How can a small protein settle on a surface that is partly greasy and partly charged? The site considered here mixed leucines, a methionine and aromatic rings with arginines, acidic side chains and glutamines, spread over helices, loops and strands. A partner had to cover nonpolar surface while compensating any polar group it took out of water. The target was the transcriptional regulator MraZ from Ignavibacteriota, possibly just one domain of it, and the binder was a 93-residue minibinder. Target and binder were modelled together, so every structure and binding outcome here is a prediction, not a measurement.

The target sequence: MSFFQGQETYSIDSKGRVNIPAKMRKMLSNESNETFVVTRGTDNCVVAYPMDEWKKYQTQLQALNQYDEKNRYFLRVLLMWSDEVSLDSQNRISLPKRLIEFAGIDKKVLIMGMVDKIEFWNPETFEESINNFGESYEDVAKFVMTKKED

The starting binder: DEEFRSSLRFRKNFLQFLFNMYVNAMKKAKSDEEKEKAKKNFKDDARDVLGQAAEQGHTDFVRDFRKGLTEGDGDIANMAKLFAEQEEKIAAQ

Backbone model:
Amino acid sequence: MSFFQGQETYSIDSKGRVNIPAKMRKMLSNESNETFVVTRGTDNCVVAYPMDEWKKYQTQLQALNQYDEKNRYFLRVLLMWSDEVSLDSQNRISLPKRLIEFAGIDKKVLIMGMVDKIEFWNPETFEESINNFGESYEDVAKFVMTKKED
Amino acid sequence: DEEFRSSLRFRKNFLQFLFNMYVNAMKKAKSDEEKEKAKKNFKDDARDVLGQAAEQGHTDFVRDFRKGLTEGDGDIANMAKLFAEQEEKIAAQ
């Protein structure tokens, strides 16, 4: 069972390789087989799902109503941007160039554990996303912690 | 080249995912209109996947599956044969 948390800022090399923090690697399940599916996030970031978490997510995706135009658009974008990557012998993964460009990642990458997935951000883009959200953290936290899920 | 083979496997799996949704839609369809829409949706989505596969250099994969969408009109039995043949090619490497 994966539970990724914490954050680190690492360098990414010219071939798009980035080390995965040891604390996050230790949280990988054996079922992941040190393999991730990387895709675009809902924000301008890269998201990496360990393979076992991706398989759970894929099951949910197959249950979507395929006649709904928004569901089809979402699936198309998500899966067209997705690729499979594995840890190399130096504990790095290669981020596809398309995803690096989408996220605006240059030389430094903020790597964040997000429970069942890992996110990769341009550090400045991340700061801007937090600072420009438009609602206070306190108000959002109240909403999230008191709302009922559909 | 391992990255090339991995990207082919992923694109084939993605196309297979779309095909499975199409098959399920055809099983649940209650009208000719729904059947036609399911086929159109699959052909449109598959065309986009094959475009990405072409950009990645998977020429034989793209050629074979494009024929299934055009000449074969996305027929389920024909598409299933194409997937089985592709699995054999990948296994043989």

The starting design could not be placed on the target with confidence. The first candidate made the edit F14→Q in the binder's first helix, and it was a far better predicted binder. The binder now had a defined position, with Q14 hydrogen-bonded to the target's S82 and to the backbone of its L79. A glutamine amide can satisfy polar groups that a phenyl ring can only cover, which plausibly helped fix the helix in place. This became the running best.

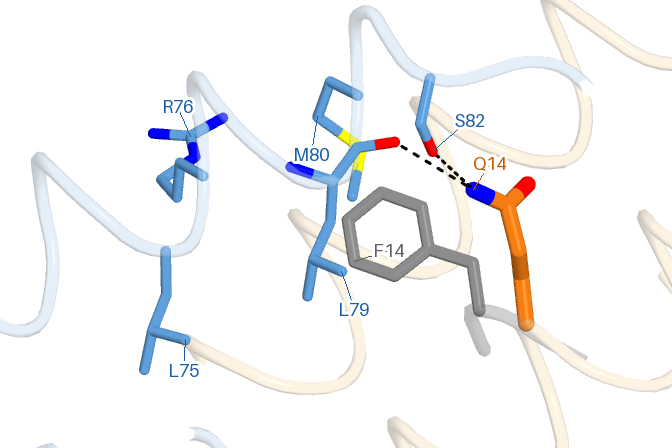
F14→Q near target L79, M80 and S82, with the old side chain gray, the new one orange and target residues blue. Only one of the repeated predictions is pictured each time, with dashes for its possible hydrogen bonds; some don't hold up in repeat predictions, and the text doesn't count them.

The next candidate, D44→E + D48→V in the second helix, was inferior by the score. Binder D44 had only grazed the target's R72 and R76, and the longer glutamate formed a salt bridge with R76. Valine at 48 still lay against target M80 but gave up the aspartate's own bridge to R76. The new ion pair may not have repaid the old one, although the edits were not separated here.

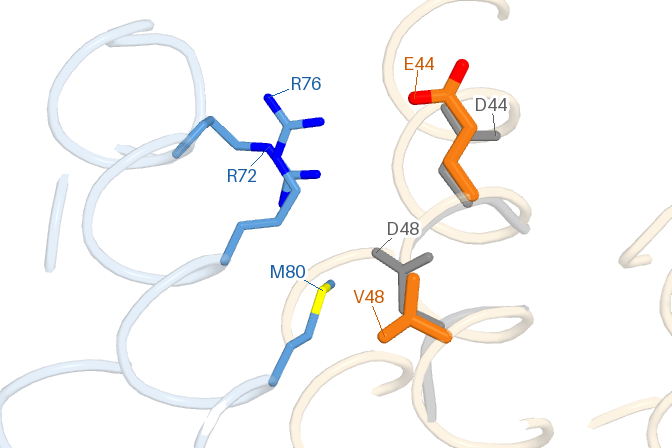
D44→E + D48→V with target R72, R76 and M80.

With F17→L + K37→E, the modelled interface deteriorated. In the first helix, binder F17 had rested on the target's Q58, L61, Q62 and L79, and leucine no longer reached L79. Position 37, in the second helix, touched target Y67 as either lysine or glutamate. Binder M21 also lost its backbone hydrogen bond to target Q66. Both edits were dropped.

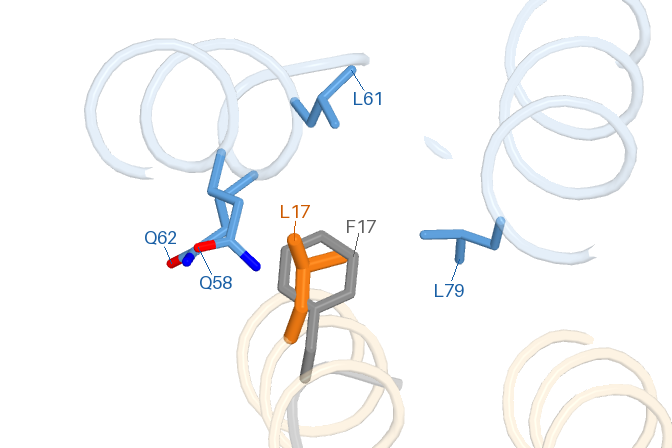
F17→L with target Q58, L61, Q62 and L79.

F10→W, in the first helix, was predicted to impair binding. Tryptophan lay against the same target residues as phenylalanine had: V37, S82, D83 and E84. The larger ring found no new partner, and the contacts did not explain the loss.

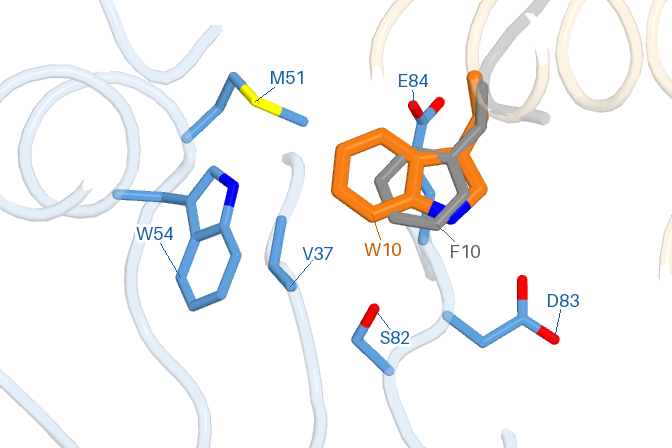
F10→W with target V37, S82, D83 and E84.

Then came D44→E by itself, a predicted loss. The glutamate turned a marginal contact into a salt bridge, this time with target R72. Elsewhere, however, binder A25 came away from target Q66, and binder K37 from target Y67. An attractive local ion pair could evidently accompany a poorer overall fit.

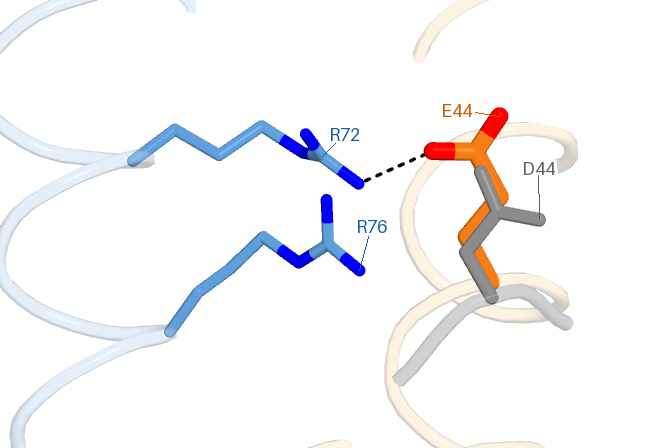
D44→E with target R72 and R76.

F17→L alone gave a poorer predicted binder. Leucine kept the target's Q62 and L79 but lost Q58 and L61. Binder E34 also lost its backbone hydrogen bond to target Y67, and binder K37 its packing there. The smaller side chain seemed unable to span the patch that the ring had covered. The running best still carried only F14→Q.

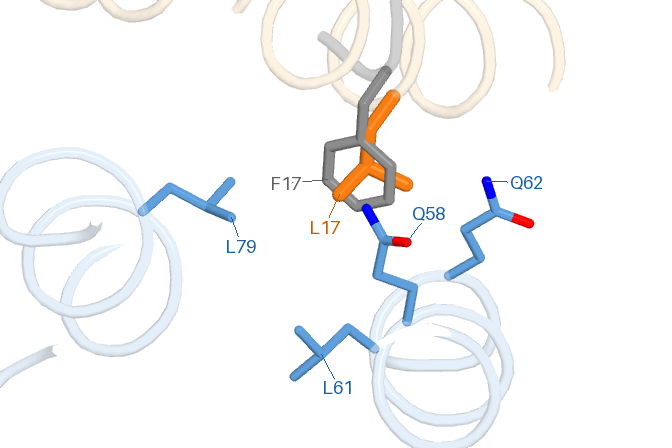
F17→L with target Q58, L61, Q62 and L79.

For E34→Q + D44→E, both in the second helix, the modelled interface improved. Binder Q34 packed against target Y67 and made a backbone hydrogen bond with it, just as the glutamate had. E44 bridged to target R72, while binder K37 slipped off Y67. Since D44→E alone had been a loss, the gain presumably needed E34→Q, by itself or in combination. A neutral amide may be cheaper to shield from water beside a tyrosine ring than a carboxylate. Both edits entered the running best.

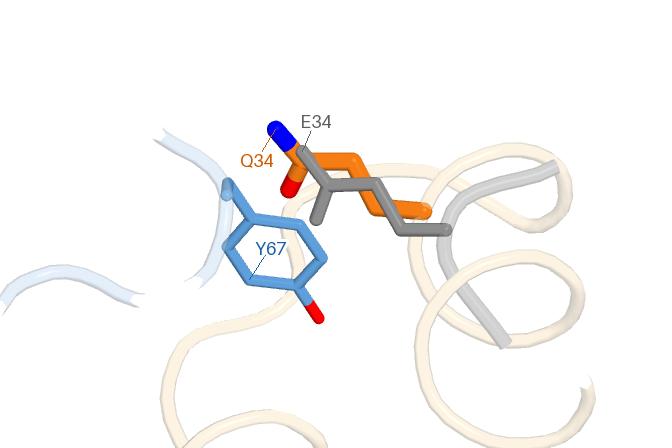
E34→Q with target Y67.

Against that design, K37→E + D45→T was inferior by the score. Binder E37 packed on target Y67, which the lysine had hardly reached, and made a salt bridge with target R72. Yet D45, in the second helix, had bridged both R72 and R76, and threonine kept only the packing against R76. Binder E44 switched from R72 to R76. Each arginine still had an acidic partner, but the new arrangement was apparently no substitute for the old.

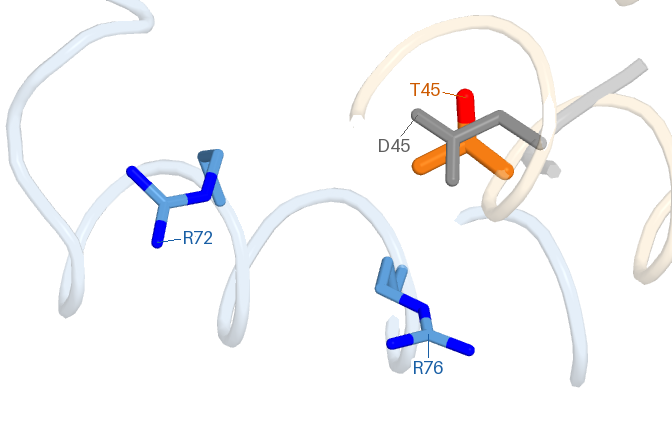
D45→T with target R72 and R76.

Combining F17→L + D45→T produced a large predicted loss. No reliable placement of the binder remained, so there were no new contacts to read. The edits had removed both the ring on the target's L61 and L79 patch and the carboxylate shared by its R72 and R76. Weakening both helices' footholds at once was a likely cause.

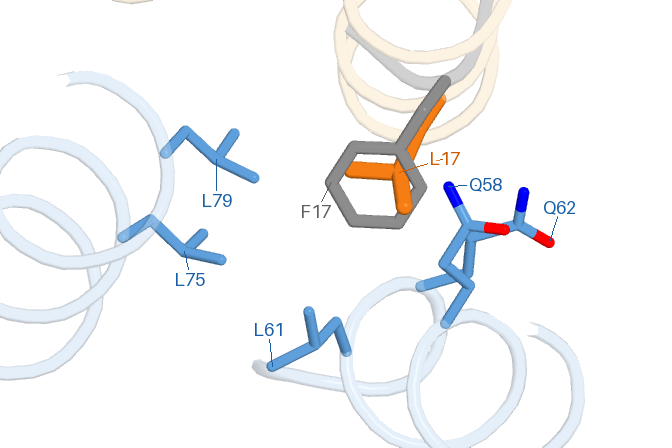
F17→L with target Q58, L61, Q62, L75 and L79.

D45→T + D48→V was predicted to impair binding severely. Both positions lost their salt bridges: T45 merely brushed the target's L75 and R76, and V48 kept only the contact with M80. There were gains, as binder E44 paired with target R76, K37 touched Y67, and N41 hydrogen-bonded to the backbone of Q66. But the first helix loosened, with binder F10 leaving target S82 and both Q14 and F17 losing target L79. The aspartates may therefore have helped position the whole binder.

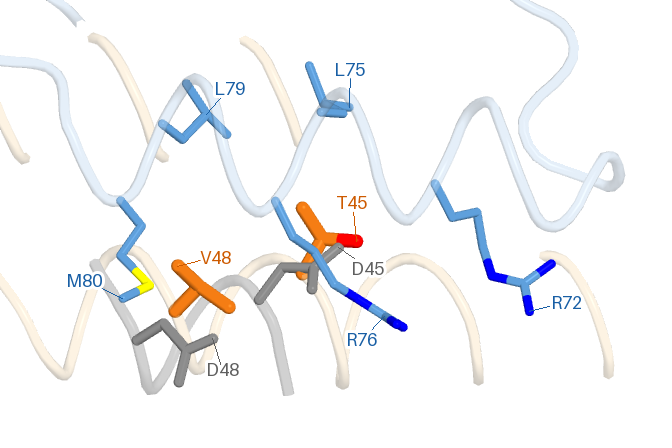
D45→T + D48→V with target R72, L75, R76, L79 and M80.

Tested alone, D45→T was far inferior by the score. Threonine again packed on target R76 without replacing the aspartate's salt bridges, and binder E44 again moved from R72 to R76. This isolated the cost of the edit, most simply read as a need for negative charge between the arginines. It also suggested that K37→E, by giving R72 a partner, had softened the earlier loss.

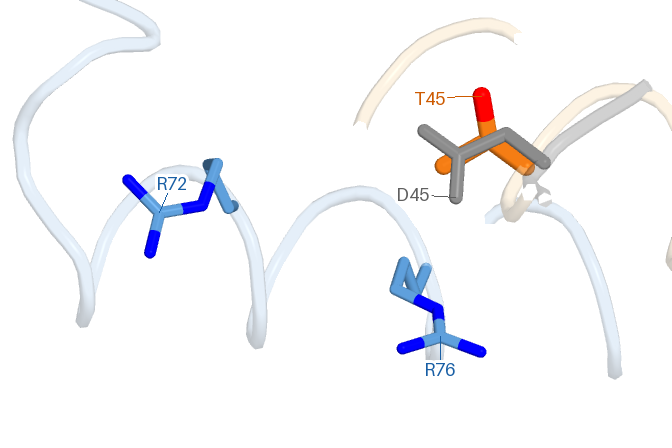
D45→T with target R72 and R76.

The candidate R11→A + Q56→K was a poorer predicted binder. From the first helix, binder R11 had made a salt bridge with target D83 and a hydrogen bond to the backbone of S82, whereas alanine made no lasting contact. From the second helix, K56 replaced glutamine's hydrogen bond to D83 with a salt bridge, and binder Q52 gained a hydrogen bond to the backbone of target M80. Supplying the positive charge from elsewhere apparently did not replace the arginine, though neither edit was tried alone.

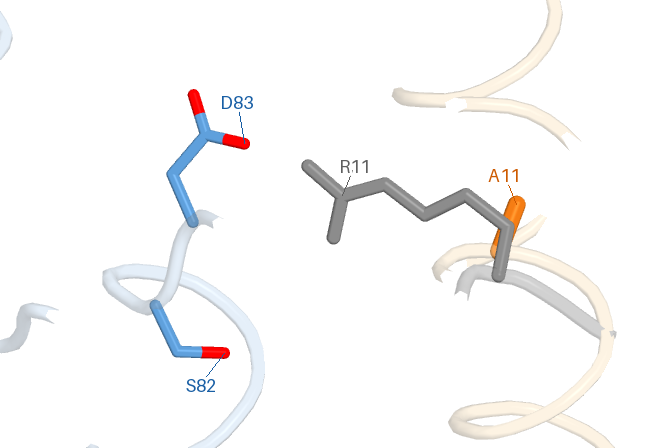
R11→A with target S82 and D83.

K12→Y + Q52→V brought a predicted gain. Position 12, in the first helix, had no persistent target contact before or after. Position 52, in the second, packed against target M80 in both forms. Valine is a natural neighbour for methionine's nonpolar side chain, but the contacts were unchanged and neither edit could be given the credit. Both were carried forward.

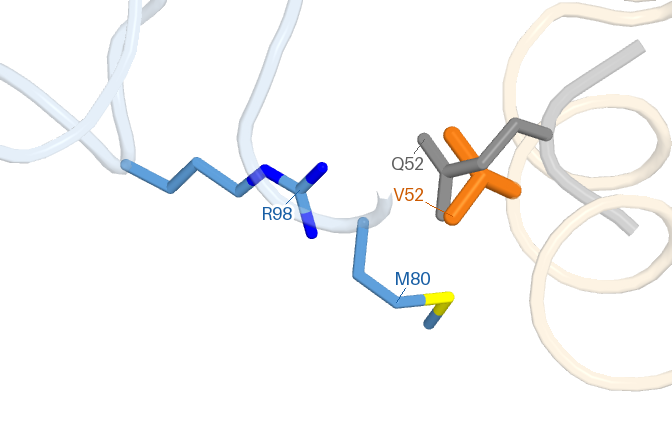
Q52→V with target M80 and R98.

On this new running best, F17→L + K37→E was again predicted to impair binding. Binder E37 made firmer contact with target Y67 than the lysine had, but L17 lost the target's Q58 and L61, keeping Q62 and L79. Wherever leucine could be placed, it had covered only part of phenylalanine's footprint.

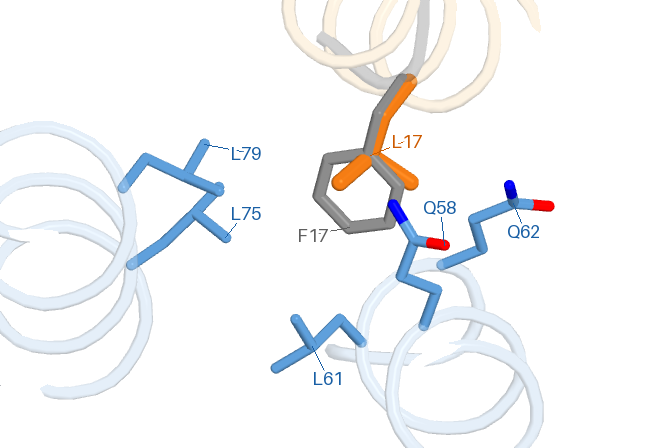
F17→L with target Q58, L61, Q62, L75 and L79.

With A25→D, in the first helix, the modelled interface deteriorated sharply. Aspartate kept alanine's packing on the target's Q66 and Y67 and its backbone hydrogen bond to Y67. Around it, binder M21 lost its backbone hydrogen bond to Q66, and binder A38 lost contact with Y67. A larger, charged side chain probably fitted badly where the helix came so close to the target loop. The edit was not kept.

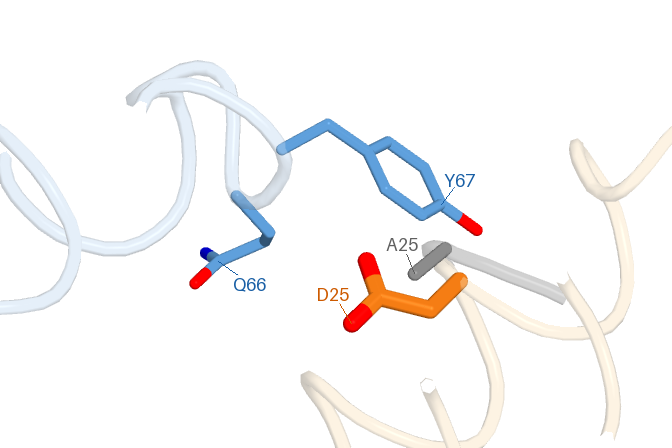
A25→D with target Q66 and Y67.

The best design overall thus carried K12→Y + F14→Q + E34→Q + D44→E + Q52→V. It had a confidently modelled interface and was a far better predicted binder than the start.

Its sequence: DEEFRSSLRFRYNQLQFLFNMYVNAMKKAKSDEQKEKAKKNFKEDARDVLGVAAEQGHTDFVRDFRKGLTEGDGDIANMAKLFAEQEEKIAAQ

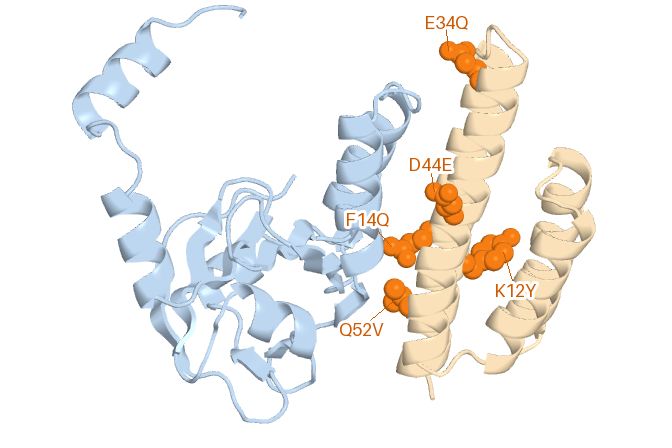
The whole final complex, with the target pale blue, the binder pale orange and side chains that differ from the start as orange spheres.

So what did this target want? Along the binder's first helix, the predictions favored glutamine at 14, hydrogen-bonding to target S82 and the L79 backbone. They favored phenylalanine over leucine at 17, across the target's Q58, L61, Q62 and L79, and over tryptophan at 10, beside target V37. Small, uncharged alanine suited 25, against the Q66 and Y67 loop, and arginine at 11 appeared worth keeping for target D83. Binder L18 and M21 added packing but were never varied.

Along the second helix, the predictions favored acids facing the target's R72 and R76, most clearly aspartate at 45 and probably also at 48. Glutamate at 44 helped only in company with glutamine at 34, beside target Y67. Valine at 52, against target M80, was likewise supported only as part of a pair. The changes to avoid, by these predictions, were neutralizing 45, shrinking the ring at 17, enlarging the ring at 10, putting an acid at 25, and trading established contacts for a new salt bridge.